# Mutations in a minibinder against a dienelactone hydrolase domain

A helix-borne tryptophan marks one end of this site, which continues along exposed strands and their flanking helices. The target is a dienelactone hydrolase domain-containing protein from Paenibacillaceae, and the binder has 76 residues. All structures here are computed, so every effect on binding is a prediction, not a measurement.

Target sequence: MLDDYGLIRVAEREAAYRYAVVAPQCPADLMWPDIRQSTLSILDAVIKKHAIDKGRVFLTGFSMGGNGVWDLAAKTNGIFAAAAPIAGWYNKDEAVHLTSIPIWAFHCEEDDVVPITETESMVQALTDHKGSPRFTRYQGFGHQHSVMYETYSNPALYTWFERNRIDS

Starting binder sequence: MVRAYSLRYRAPDGIEIPQGVIFIFDLPPGEPPPIVPFLEPGDLVFLLRLDSDEEPEELIEEPVEEFDKVFEPIPN

A model of the two together, with the target as the first chain:
Amino acid sequence: MLDDYGLIRVAEREAAYRYAVVAPQCPADLMWPDIRQSTLSILDAVIKKHAIDKGRVFLTGFSMGGNGVWDLAAKTNGIFAAAAPIAGWYNKDEAVHLTSIPIWAFHCEEDDVVPITETESMVQALTDHKGSPRFTRYQGFGHQHSVMYETYSNPALYTWFERNRIDS
Amino acid sequence: MVRAYSLRYRAPDGIEIPQGVIFIFDLPPGEPPPIVPFLEPGDLVFLLRLDSDEEPEELIEEPVEEFDKVFEPIPN
């Protein structure tokens, strides 16, 4: 069995996971919290119609989408296995509702549109409420699509998502 | 390979949601997923792991052949 590397190598190449990414559109004059119930109805419809692993429903978003991530995570329970808000903001008083969900927040130090203090305040509030948030600080990007691209293109994000399963 | 489809959904309470996107990909170990060209800044993104090879064709009410015209990858 010492020569199983060839067989093991073939088996390892077949260990890919299949994902669906669902990105609804927010109406132009609204924000994600304004349409929370409709957004959740879309998610429920997708889950009911397909073979979705209900323990592996993950949430992310950039800028306005990051605000949506915080809001959905704070206003739901037991739906999302993990959430990754990017360059977002939220009311830190809601952190008490977020302590049981794995959070990995991302923000650029030089963001002059949504100050990084918005994420710092949320992370601090989660920590004060005994949460265990992760926080990645970028430098050099500002409030740019590059922050979104850097985060979504990082394989570590998806490895981290997969480590955070909700048992059914 | 990435497949992208138009998301068409009418909420039960009658709120109309603009057309969105669903796309499907395999994520091999160590490879970055090719999802960024299909997303707009400000999107809220659900990432769902499928338990099978089932395609989400039942969610797509737009013809697949219109995919290349509507959801082409965004150049870097």

Each step mutates the current lead, meaning the best binder so far, and is compared with it.

## The central strand and the binder's helix

Step 1 is Val36Ala+Leu47Phe. Loop residue Val36 touches target Tyr149 and Tyr152, while Leu47, in the binder's central third strand, lies among target Tyr19, Phe58, Tyr158 and Phe161. The change seems to hurt predicted binding badly and is dropped. The variant cannot be placed reliably on the target, so lost packing at 36 and crowding at 47 remain only possibilities.

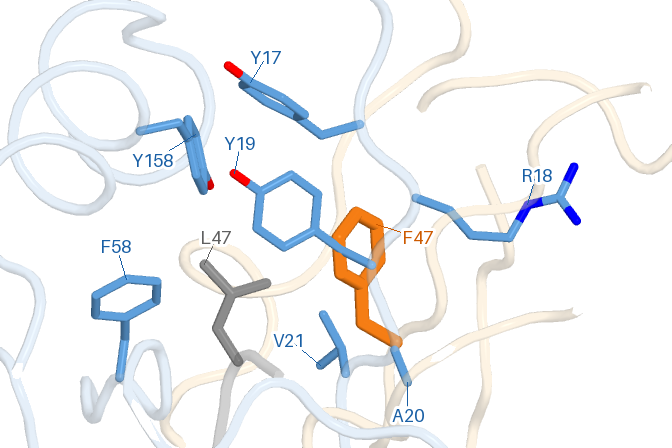
Leu47Phe, overlaid on the earlier design's pose near target Tyr19, Phe58 and Tyr158, with the old side chain gray, the new one orange and target residues blue. These views use one predicted model apiece and draw its polar contacts as dashes; a bond that most other predictions lack is treated as absent in the text.

Step 2, Pro63Phe, replaces a proline in the binder's helix that makes no consistent target contact. This form is predicted to perform better and becomes the current lead. Phe63 reaches target Val46 and Lys49, although binder Tyr9 loses its contacts. The ring probably covers nonpolar surface that proline cannot reach, and removing proline may also steady the helix.

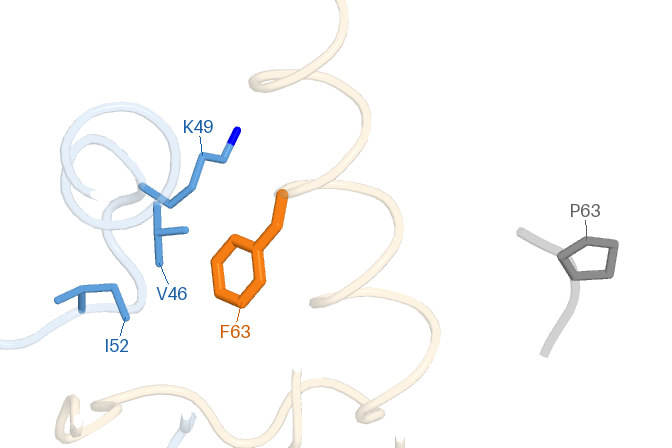
Pro63Phe beside target Val46, Lys49 and Ile52, with the old binder overlaid on the new pose.

Step 3 is Ala11Glu+Arg49Lys. Ala11, in the first strand, grazes target Ser38. Arg49, in the third, touches target Tyr17, Tyr19, Asp53 and Arg56 and forms a salt bridge with Glu162. The computed verdict is destabilizing for binding, and the lead stands. Glu11 finds no lasting partner, and Lys49 keeps the backbone hydrogen bonds but loses Tyr17 and the salt bridge. Positive charge alone may not replace arginine's reach, though Glu11 could share the blame.

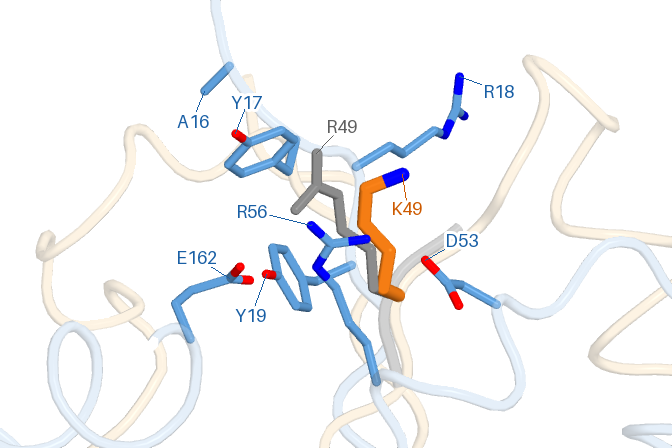
Arg49Lys among target Tyr17, Tyr19, Asp53, Arg56 and Glu162.

## The second strand and adjoining loop

Step 4, Gly20Gln+Val36Leu, alters a second-strand glycine that skims target Ala23, Pro24 and Gln25, and the valine against target Tyr149 and Tyr152. According to the prediction, the variant binds far better, and both mutations are carried forward. Leu36 keeps both tyrosines. Gln20 takes over the backbone hydrogen bond to target Ala23 from binder Val21, suggesting that the strand pairing shifts by a residue. A better-seated strand, fuller packing by leucine, or both could explain the gain.

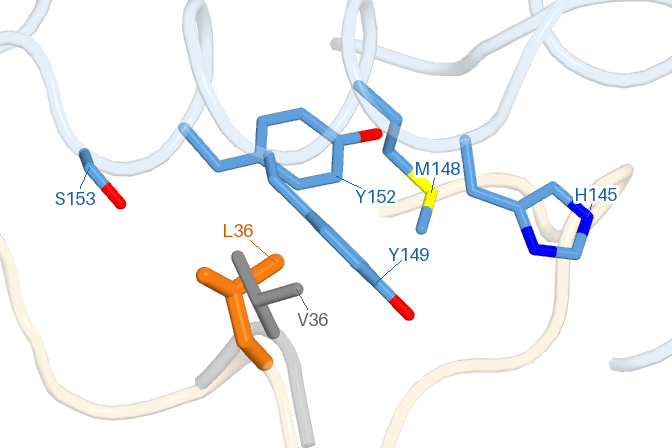
Val36Leu near target Met148, Tyr149 and Tyr152.

Step 5 is Leu36Tyr+Glu54Gln. Leu36 rests on the same target tyrosines, and the backbone of loop residue Glu54 hydrogen-bonds to target Arg18. The change seems to do essentially nothing to predicted binding and is not kept. Tyr36 trades target Tyr152 for Met148, and Gln54 preserves the hydrogen bond. This patch apparently accepts more than one large side chain.

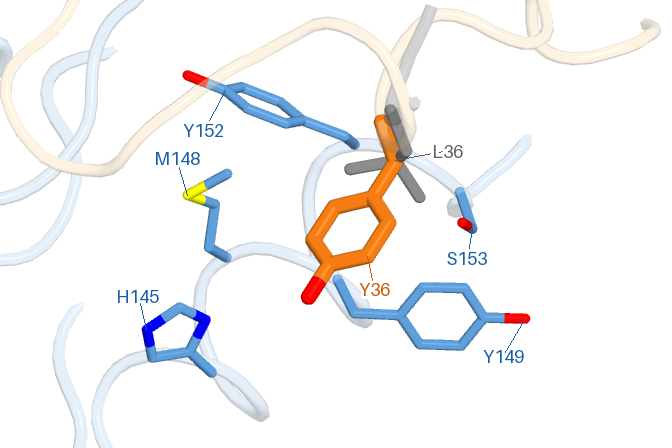
Leu36Tyr near target Met148, Tyr149 and Tyr152.

Step 6, Phe25Leu, changes a second-strand residue lying against target Arg18. This form performs on a par with the current lead in the model, so Phe25 stays. Leu25 holds the same contact, which suggests that an aromatic ring is unnecessary here.

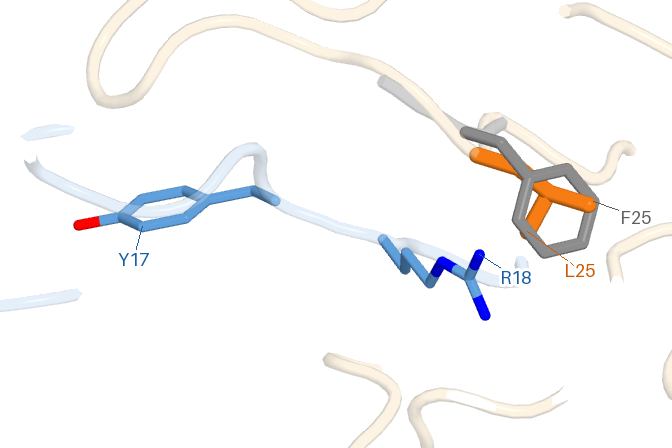
Phe25Leu beside target Tyr17 and Arg18.

## The charged edge

Step 7 is Gly30Pro+Arg49Asp. Loop residue Gly30 brushes target Tyr17, Pro155 and Thr159, and Arg49 pairs with target Glu162 despite the nearby positive Arg56. The mutations are predicted to destabilize binding and are discarded. Pro30 only skims Pro155. Asp49 forms salt bridges with target Arg56 and Arg165, but sits near the like-charged Glu162 and loses Tyr17 and the backbone bond to Asp53. The new ion pairs may not repay those losses, although the proline's share is unknown.

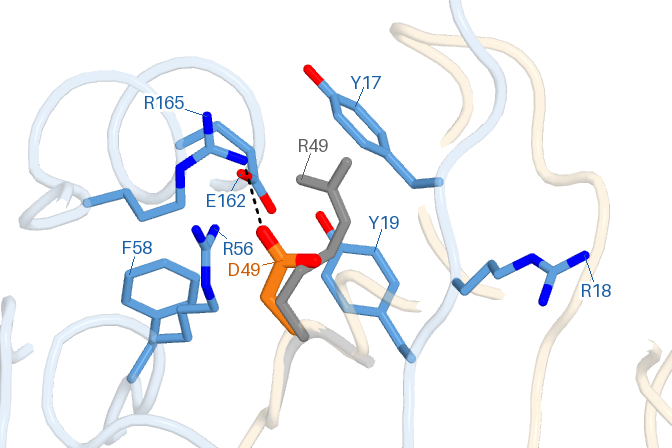
Arg49Asp among target Arg56, Glu162 and Arg165.

## The loop approaching the tryptophan

Step 8, Leu39Gln, changes a loop leucine that leans on target Tyr152. According to the prediction, the variant binds far worse, and it is set aside. Gln39 leaves Tyr152 and makes only glancing contact with target Ala23 and Met148. A polar amide probably cannot reproduce leucine's fit against the ring.

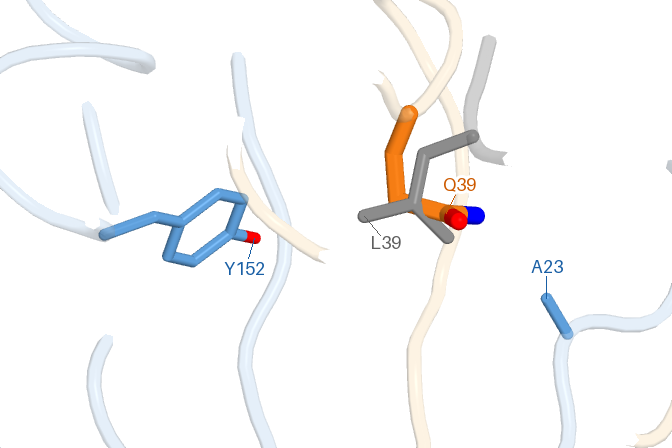
Leu39Gln near target Ala23 and Tyr152.

Step 9, Leu39Phe, places an aromatic residue at the same contact with target Tyr152. This change also seems to hurt predicted binding greatly, and Leu39 stays. Phe39 abandons Tyr152 for target Val21 and Ala23. In both variants at this position, binder Val21 regains its earlier bond to target Ala23, hinting at a disturbed second strand. Shape evidently matters as well as hydrophobicity.

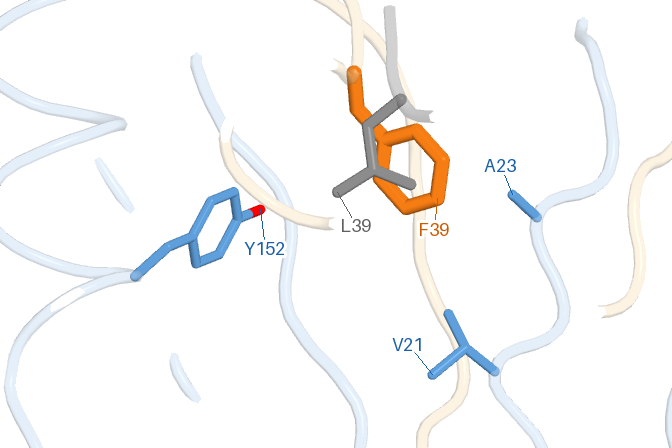
Leu39Phe among target Val21, Ala23 and Tyr152.

Step 10 is Leu44Phe. Leu44 occupies a pocket formed by target Trp32, Gly68, Val69 and Leu72, and its backbone hydrogen-bonds to target Pro24. This form is predicted to perform far worse and is not kept. Phe44 retains the pocket contacts and adds target Leu59, but loses the Pro24 bond, while binder Tyr9 loses its hold on the target. The larger ring may fit only by displacing the surrounding backbone.

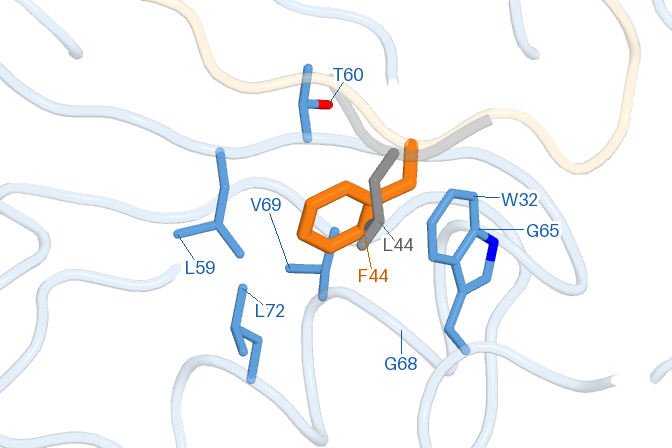
Leu44Phe among target Trp32, Leu59, Gly68, Val69 and Leu72.

Step 11, Leu44Asn+Leu50Glu, changes that pocket leucine and a loop leucine touching target Arg18, Tyr19, Ala20 and Ala51. The computed verdict is strongly destabilizing for binding, and the lead stands. No dependable pose emerges, so contacts cannot explain the result. Burying polar groups at either largely nonpolar site is a plausible cost.

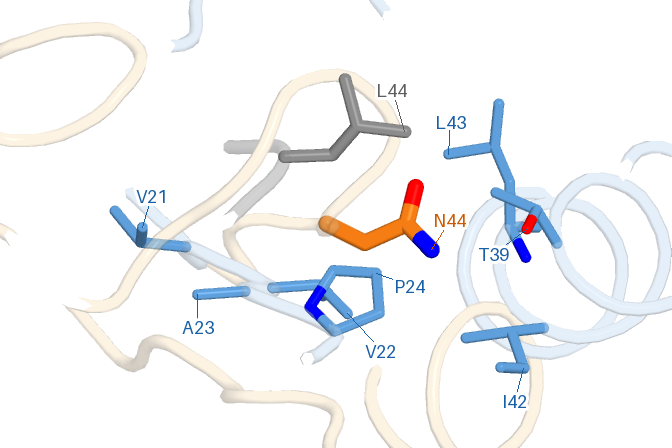
Leu44Asn, overlaid on the earlier design's pose, with target Val22, Pro24, Thr39 and Leu43 drawn.

## Around the target's Tyr19 and Glu162

Step 12 is Pro33Met+Arg49Val. Loop residue Pro33 touches target Tyr158, and Arg49 spans target Tyr17, Tyr19 and Glu162. According to the prediction, the variant binds worse, and it is dropped. Met33 adds target Tyr19, but Val49 loses Tyr17 and the salt bridge. Neighboring binder Pro32 also leaves target Ser153 and Pro155, so either mutation could contribute.

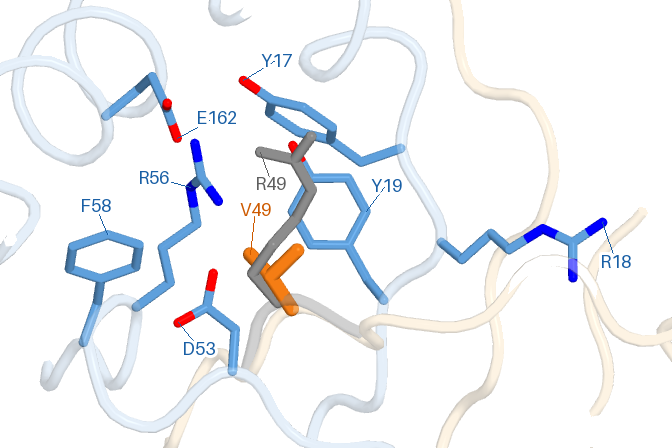
Arg49Val near target Tyr17, Tyr19, Arg56 and Glu162.

Step 13 applies Arg49Val alone, again replacing the partner of target Glu162. The change seems to hurt predicted binding, and Arg49 stays. Val49 keeps its backbone bonds and this time touches target Tyr17, yet cannot form the salt bridge. Lysine, aspartate and valine all lack that bridge, making its loss the likeliest common cause.

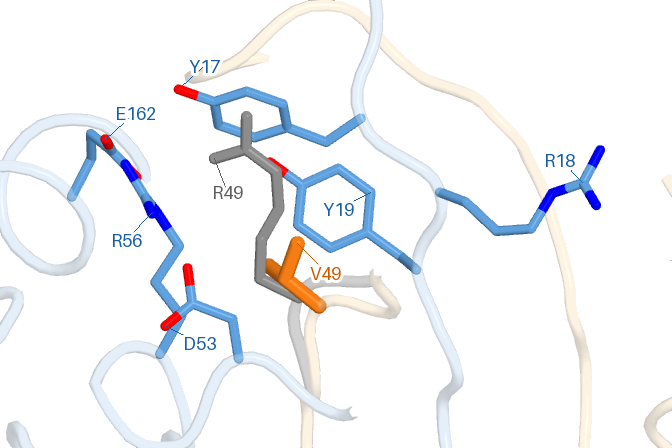
Arg49Val among target Tyr17, Asp53, Arg56 and Glu162.

## The second strand and neighboring surfaces

Step 14 is Val21Ala+Glu66Ala. Second-strand Val21 touches target Val22, and helical Glu66 lies against target Lys49. This form is predicted to perform far worse and is discarded. Ala21 gives up Val22 and hydrogen-bonds to target Ala23, while Ala66 touches target Ala45 instead of the lysine. Lost strand packing, lost charge complementarity, or both may be responsible.

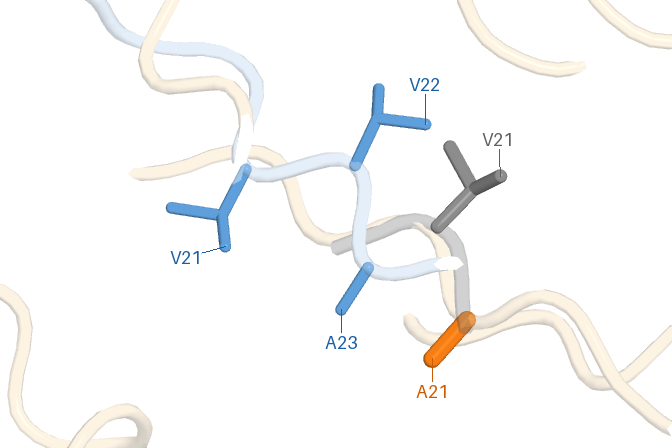
Val21Ala beside target Val21, Val22 and Ala23.

Step 15 is Ile17Asn+Leu44Phe. Second-strand Ile17 meets target Pro27, Ile35, Ser38 and Ile42, and Leu44 fills the pocket beside target Trp32. The computed verdict is strongly destabilizing for binding, so neither is kept. Asn17 retains only a faint contact with Pro27, and Phe44 again lacks the bond to target Pro24. Since Leu44Phe alone does comparable harm, the cost of Asn17 is uncertain.

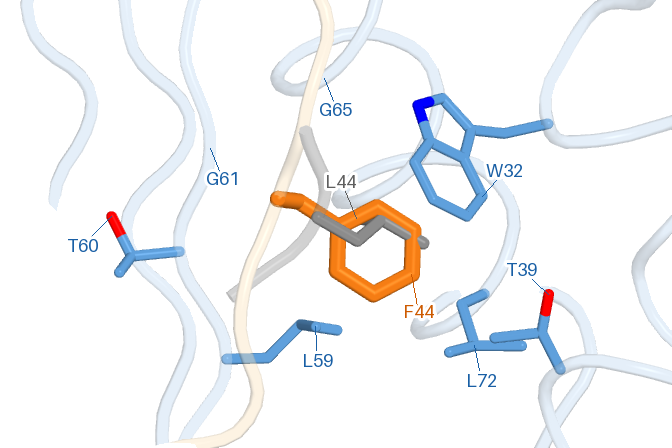
Leu44Phe among target Trp32, Thr39, Leu59 and Leu72.

Step 16, Gln19Leu+Ile24Val, alters two second-strand residues. Gln19 touches target Pro24 and Ile42, and Ile24 shares a backbone hydrogen bond with target Tyr19. According to the prediction, the variant binds better, and it becomes the current lead. Leu19 keeps only Pro24, Val24 keeps the hydrogen bond, and binder Leu48 gains target Leu43. Leucine may suit the nonpolar surroundings, but these contacts do not clearly explain the gain.

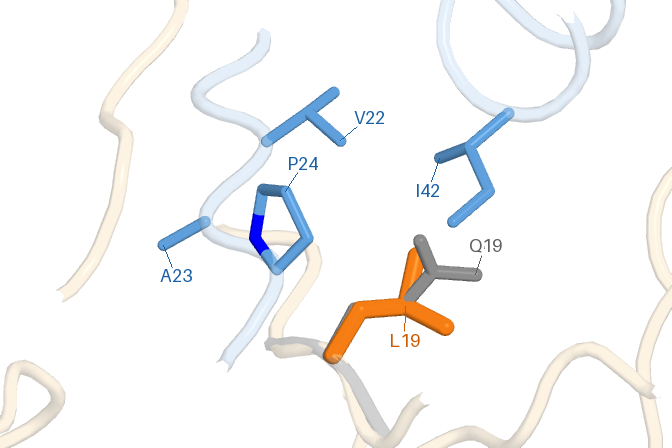
Gln19Leu near target Pro24 and Ile42.

Step 17 is Leu19Glu+Ser52Asp. Leu19 rests on target Pro24, while loop residue Ser52 touches target Ala51 and hydrogen-bonds through its backbone to Arg18. The change seems to hurt predicted binding severely and is dropped. Glu19 exchanges Pro24 for a backbone bond to target Gln25, Asp52 only grazes Arg18, and the strand returns toward its starting pairing. Charge may be unwelcome at either position.

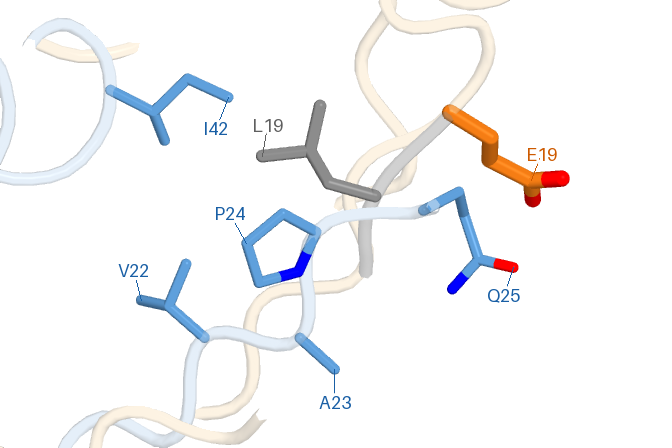
Leu19Glu near target Pro24, Gln25 and Ile42.

Step 18 is Asp43Ala+Phe71Ile, both in loops. Asp43 touches target Gln25, and Phe71 covers target Ile42 and Ala45. This form is predicted to perform worse and is not kept. Ala43 makes only marginal contacts, Ile71 loses Ala45, and binder Leu44 loses contact with target Pro24. Either smaller side chain may leave the interface less well filled.

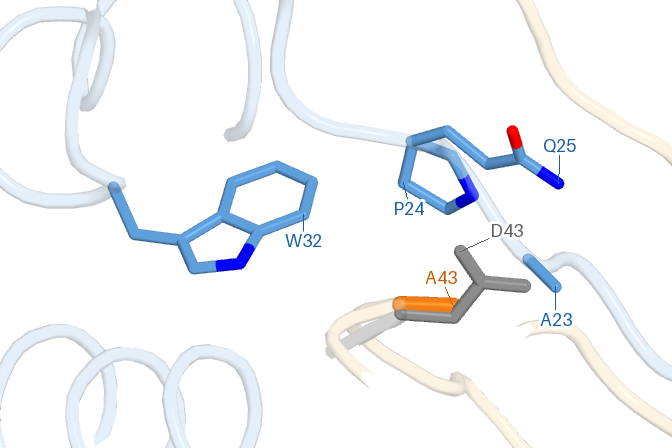
Asp43Ala near target Pro24, Gln25 and Trp32.

## What the target asks of a binder

The best design overall comes from step 16 and carries Gln19Leu+Gly20Gln+Ile24Val+Val36Leu+Pro63Phe. It has a confidently modeled interface and is predicted to bind far better than the starting design.

Final binder sequence: MVRAYSLRYRAPDGIEIPLQVIFVFDLPPGEPPPILPFLEPGDLVFLLRLDSDEEPEELIEEFVEEFDKVFEPIPN

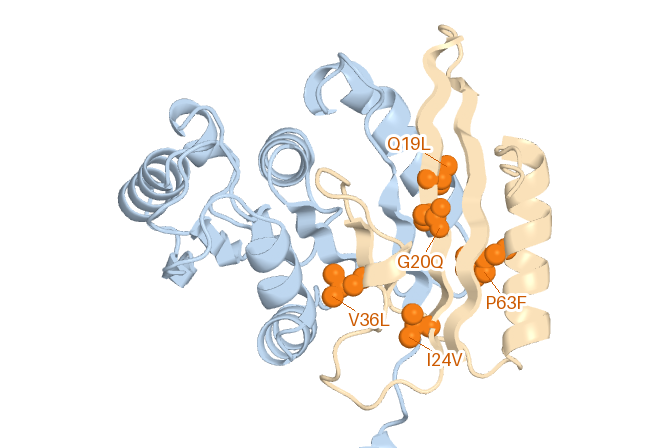
The final complex, with the target pale blue, the binder pale orange and side chains that differ from the start as orange spheres.

The predictions favor a binder whose second and third strands pair with the target's backbone and are flanked by well-fitted nonpolar side chains. Single mutations give the clearest preferences: leucine at binder position 39 against target Tyr152, leucine at 44 beside target Trp32, arginine at 49 reaching target Glu162, and phenylalanine at 63 over target Val46 and Lys49. Binder Phe46, Leu47, Leu48 and Leu50 form the rest of the modeled core, though none is tested alone.

Paired mutations support, less directly, leucine at binder positions 19 and 36, glutamine at 20 and valine at 24. Position 25 accepts leucine or phenylalanine, and 36 appears to tolerate tyrosine. The predictions disfavor aromatic rings at 39 or 44, glutamine at 39, and replacements at 49 that give up the salt bridge. More tentatively, they also disfavor polar or charged residues on the nonpolar contacts at 19, 44 and 50.